# A minibinder against a helical face of a Streptomyces HNH endonuclease

One arginine stood out on the target, an HNH endonuclease from Streptomyces: it projected from a helix into a cluster of the binder's acidic side chains. Beside it lay a helical surface rich in alanine and valine, bordered by charged and polar residues.

Target sequence: MPTAEYEYKAAHKRVVEAKGPASHKPCQFCGTFAAEWSYNHQDPAEVYRDGYLWSENTAYYMPLCKRDHRAYDRAFRQHGKPVLAAVADALTEAGQQRYDEEHREAVKALTLDRWRVRETGLGYLSPEESAAIAGGHR

Starting sequence of the 64-residue minibinder: QPDSDWTEEEKLDKVDELLSIYSKKEKDTPKLRKFVLRAIRMILLGQADEEDFEEFLFELENFQ

Every structure here was predicted and every binding outcome inferred from those predictions, with nothing measured. Each step made one substitution in the working design, the best variant up to that point.

## The acidic cluster and the following loop

Step 1 changed Asp16 to Glu in the binder's first helix. The aspartate had formed a salt bridge with that arginine, target Arg74, and a backbone hydrogen bond to target His79. The binder was now predicted to bind far less readily. No reliable pose emerged, suggesting that the extra methylene misplaced the carboxylate.

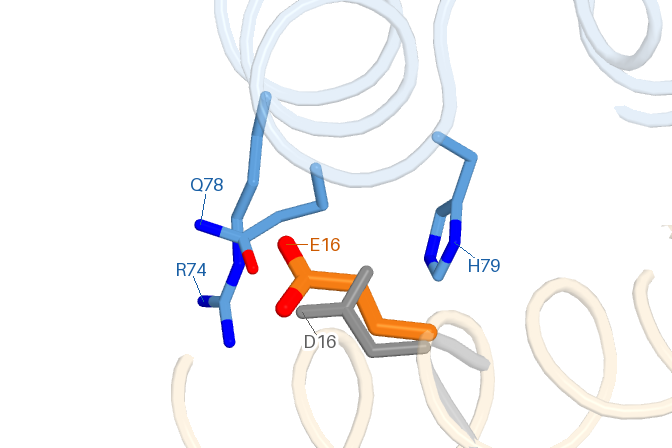
Asp16 (gray) to Glu (orange), overlaid on the earlier pose, with target Arg74, Gln78 and His79 in blue. Dashes in these pictures mark polar contacts in a single prediction; the text follows the consensus of the predictions, so the two can differ.

Step 2 changed Asp28 to His in a binder loop that had no lasting contact with the target. Against the working design, modelled binding was much weaker. The binder's placement became uncertain, which the contacts did not explain; perhaps the aspartate supported the loop's shape.

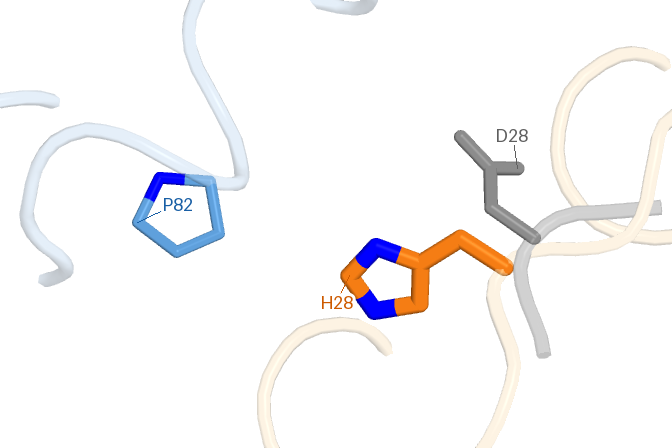
Asp28 to His, with target Pro82.

## The alanine-rich surface

Step 3 changed Arg33 to Phe in the binder's second helix. The arginine had rested on target Ala85 and Ala86, hydrogen-bonded to the Ala85 backbone and paired with Asp89. Computed binding moved sharply downward. The model found no convincing arrangement, plausibly because an aromatic ring could not replace the charge pairing.

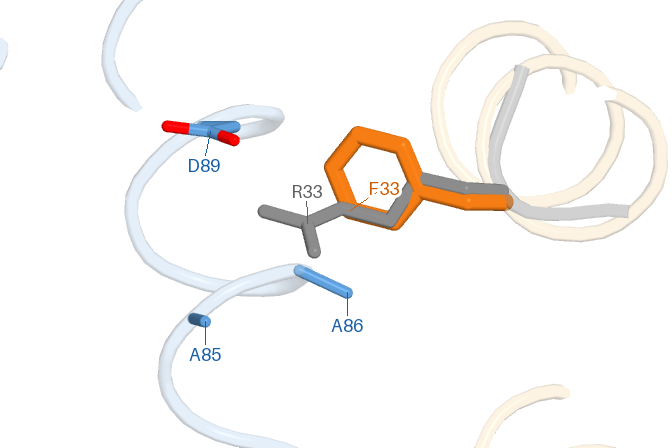
Arg33 to Phe, overlaid on the earlier pose, with target Ala85, Ala86 and Asp89.

Step 4 changed Leu45 to His at the end of that helix, where the leucine had lain against target Ala94, Gln97 and Arg98. In this variant, the predicted interaction was greatly weakened. No dependable pose remained, and the rigid imidazole may have fitted poorly among those residues.

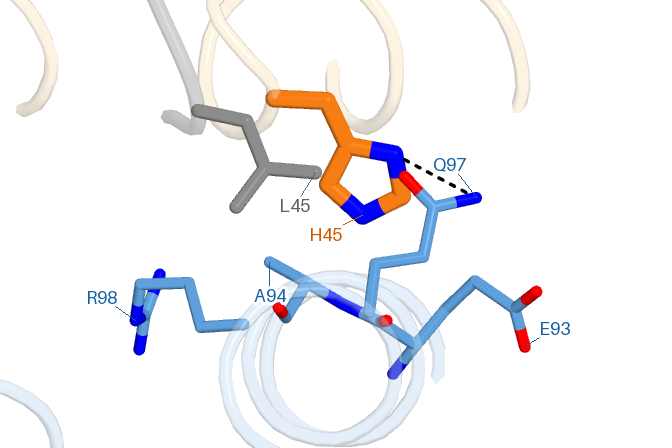
Leu45 to His, with target Glu93, Ala94, Gln97 and Arg98.

Step 5 changed Ile40 to Val, shortening a second-helix side chain that touched target Ala90. Predicted affinity was far lower than the working design's. Valine still reached Ala90, so the contacts offered no explanation, although the missing methyl group might have loosened the packing. The starting sequence remained the working design.

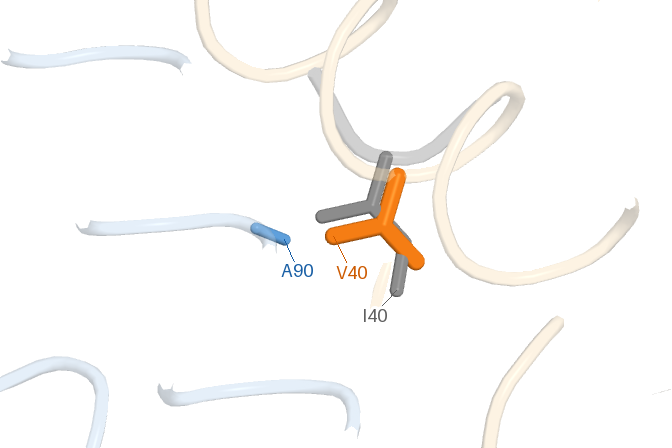
Ile40 to Val, with target Ala90.

Step 6 changed Val15 to Ile at a first-helix position without steady target contact. Computed affinity came out ahead, and the substitution was carried forward. Ile15 also stayed off the target, but binder Leu44 gained packing against target Ala90 and a backbone hydrogen bond to Arg98. The larger side chain may have adjusted how the binder's helices sat together.

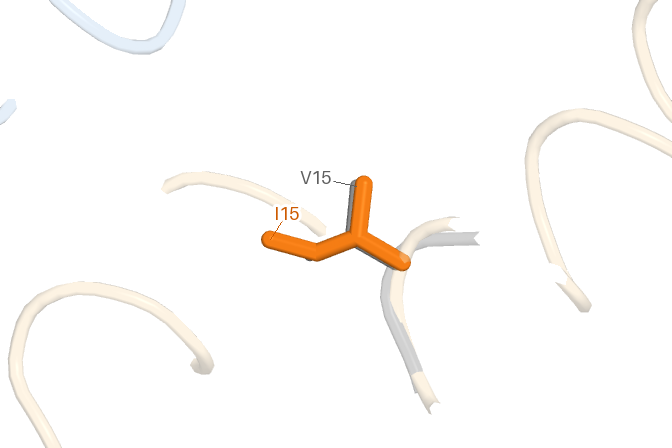
Val15 to Ile, with no target residue near enough to draw.

## The polar borders

Step 7 changed Leu45 to Asn, replacing the leucine that lay against target Ala94, Gln97 and Arg98. The binder was now predicted to bind more readily, and Asn45 joined Ile15 in the working design. Asparagine kept the packing with Ala94 and Arg98 while hydrogen-bonding to Gln97, Arg98 and the Ala94 backbone. A compact amide probably suited these polar partners, which a leucine side chain could only cover.

Elsewhere, binder Glu8 gained a salt bridge to target Arg67, and binder Arg41 settled against target Gln97. Binder Lys11 came near the like charge of Arg67, and Leu44 gave up its recently gained contacts.

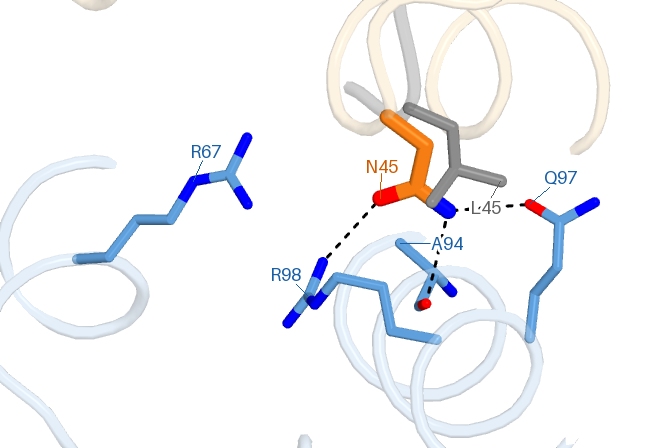
Leu45 to Asn, with target Arg67, Ala94, Gln97 and Arg98.

Step 8 changed binder Arg33 to Leu, removing the side chain that lay across target Ala85 and Ala86 and paired with Asp89. Against the working design, modelled binding was far weaker. The variant could not be placed reliably. As with phenylalanine, hydrophobic bulk seemed a poor replacement for a long, charged hydrogen-bond donor.

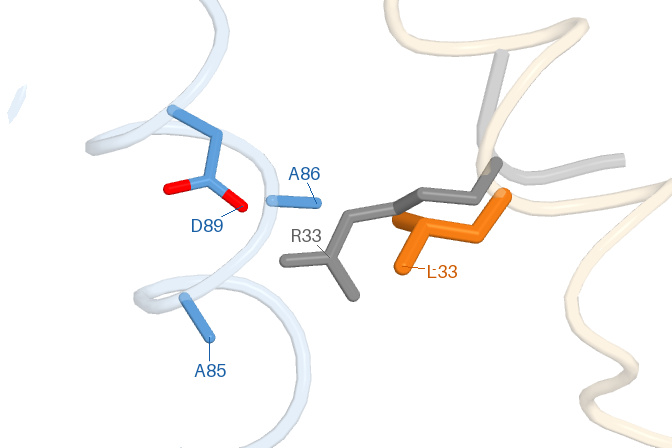
Arg33 to Leu, with target Ala85, Ala86 and Asp89.

Step 9 changed binder Asp16 to Arg, reversing the charge of the residue that engaged target Arg74 and His79. Computed binding moved steeply downward. No trustworthy pose was found, presumably because attraction to Arg74 had become repulsion.

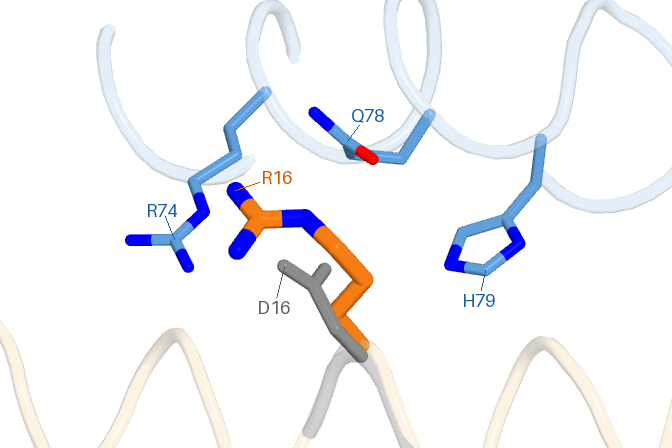
Asp16 to Arg, overlaid on the earlier pose, with target Arg74, Gln78 and His79.

Step 10 changed Arg41 to Leu in the second helix, where the arginine had stretched along target Glu93, Ala94 and Gln97. The predicted interaction was greatly weakened. Leucine still touched Glu93 and Ala94, but lost Gln97, and the binder shifted. The position probably needed more reach, or a positive charge near Glu93.

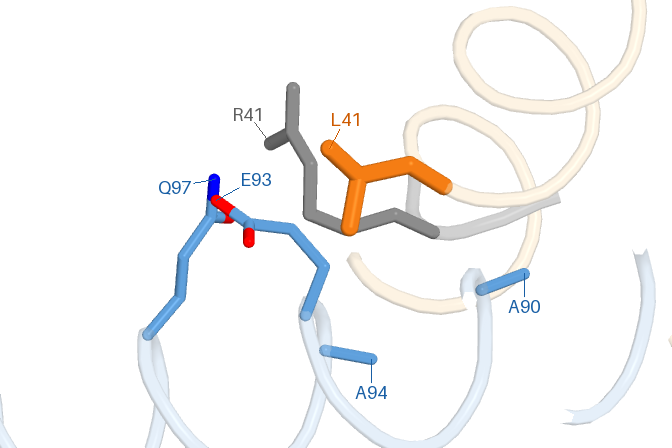
Arg41 to Leu, with target Ala90, Glu93, Ala94 and Gln97.

Step 11 changed Glu8 to Ile early in the first helix, where the glutamate had paired with target Arg67. Predicted affinity was much lower than the working design's. The pose became uncertain. Beyond removing a charge, the substitution put a branched hydrophobic group in polar surroundings, which may have disturbed the helix or its approach to the target.

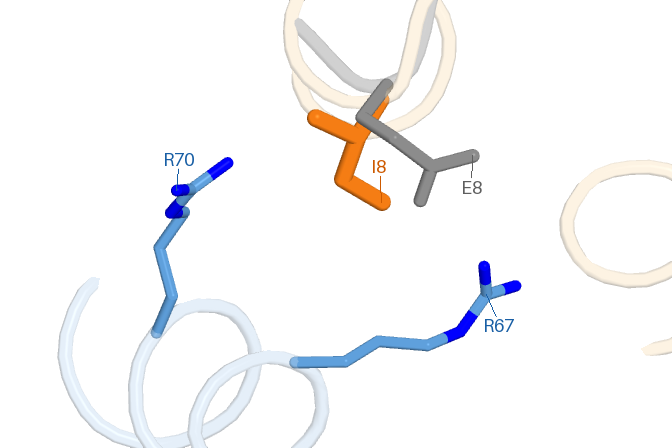
Glu8 to Ile, with target Arg67 and Arg70.

Step 12 again changed Asp16 to Glu, now in a binder carrying Ile15 and Asn45, where the aspartate still held target Arg74 and His79. Computed affinity came out far behind. Once more there was no reliable pose, implying that negative charge alone was insufficient in either background.

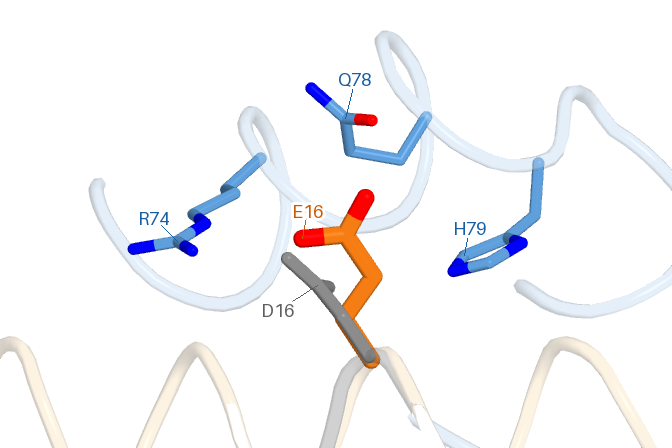
Asp16 to Glu, overlaid on the earlier pose, with target Arg74, Gln78 and His79.

Step 13 changed Asp16 to Gln, offering a neutral amide to the same target partners. The binder was now expected to bind far less readily. Its placement was unresolved, probably because glutamine combined the length of glutamate with loss of the charge.

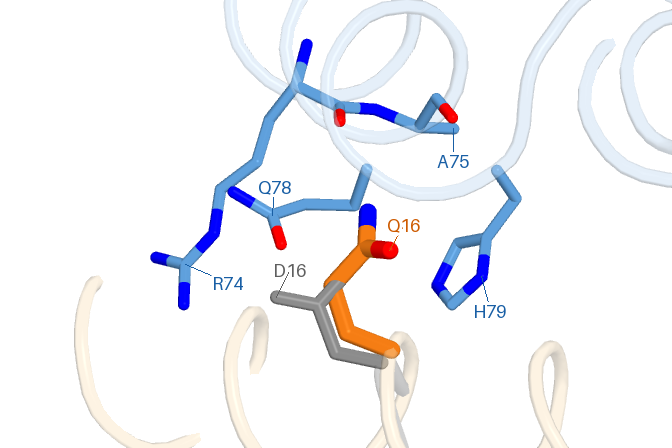
Asp16 to Gln, overlaid on the earlier pose, with target Arg74, Ala75, Gln78 and His79.

## The middle of the second helix and the periphery

Step 14 changed Leu37 to Ala in the middle of the second helix. The leucine had contacted target Ala86, Asp89, Ala90 and Glu93. Against the working design, modelled binding was stronger, and Ala37 was kept. Alanine touched only Asp89 and Ala90. Binder Tyr22 gained packing against target Val83, and binder Arg41 a hydrogen bond to target Gln97. Binder Arg33 lost its hydrogen bond to the target's Ala85 backbone, and binder Leu44 its contact with target Leu91. The smaller side chain may have let the facing helices settle together more comfortably.

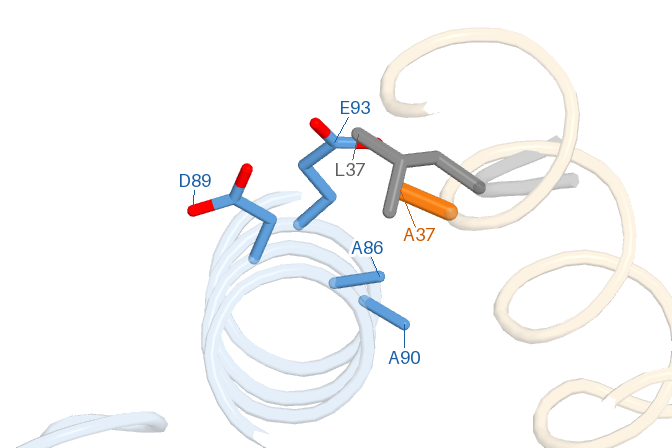
Leu37 to Ala, with target Ala86, Asp89, Ala90 and Glu93.

Step 15 changed binder Glu8 to Gln, neutralizing the salt-bridge partner of target Arg67. Computed binding moved neither appreciably up nor down, and Glu8 stayed. Glutamine only grazed Arg67, so the salt bridge appeared dispensable. Isoleucine's earlier penalty more likely reflected its shape or hydrophobicity.

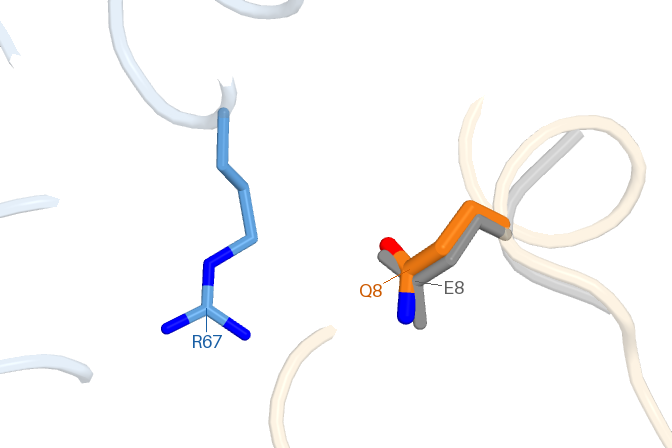
Glu8 to Gln, with target Arg67.

Step 16 changed Asp3 to Ile in the binder's N-terminal loop, where the aspartate had no persistent target contact. The predicted interaction was essentially preserved, and the substitution was not retained. Isoleucine found no steady partner either, consistent with a position outside the interface.

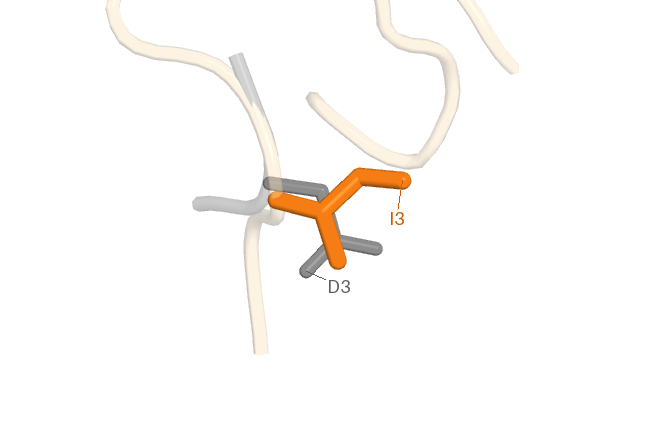
Asp3 to Ile, with no target residue near enough to draw.

Step 17 changed binder Arg41 to Lys. The arginine had lain along target Glu93, Ala94 and Gln97, hydrogen-bonding to the glutamine. Predicted affinity was about the same, and Arg41 stayed. Lysine kept the packing without the hydrogen bond, suggesting that length and positive charge mattered more than that bond.

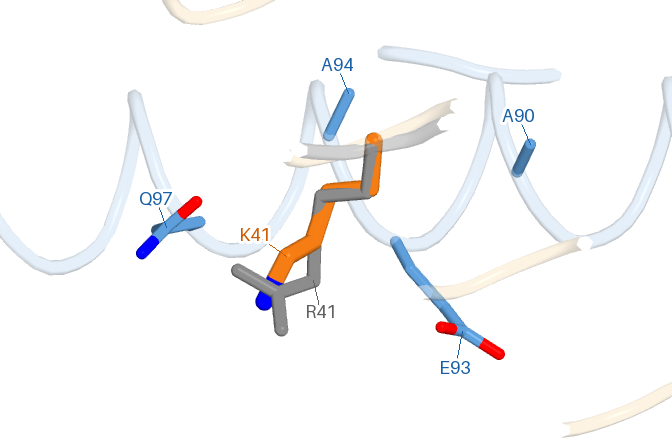
Arg41 to Lys, with target Ala90, Glu93, Ala94 and Gln97.

## The whole interface

The best design combined Val15 to Ile, Leu45 to Asn and Leu37 to Ala. It was predicted to bind far better than the start, with a confidently modelled interface.

Final sequence: QPDSDWTEEEKLDKIDELLSIYSKKEKDTPKLRKFVARAIRMILNGQADEEDFEEFLFELENFQ

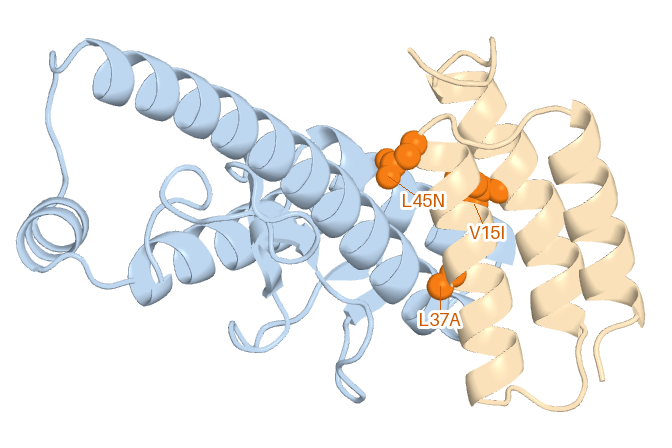
The final complex, with the target pale blue, the binder pale orange and the substituted side chains Ile15, Ala37 and Asn45 as orange spheres.

On the binder's first helix, the predictions favored aspartate specifically at position 16, facing target Arg74. Binder Glu9 and Asp13 completed the acidic cluster, while Leu12, Leu19 and Tyr22 supplied packing, although these were never varied. Isoleucine was preferred to valine at 15, and either glutamate or glutamine served at 8.

On the second helix, they favored arginine at 33 opposite target Asp89, a small residue at 37 and isoleucine at 40 against target Ala90, a long cationic side chain at 41 beside target Glu93, and a compact amide at 45 for target Gln97 and Arg98.

They argued against lengthening Asp16 or reversing its charge, against hydrophobic replacements at 8, 33 and 41, and against valine at 40 or histidine at 45. Histidine at 28 was also disfavored, a reminder that a residue without steady target contact was not necessarily free to change.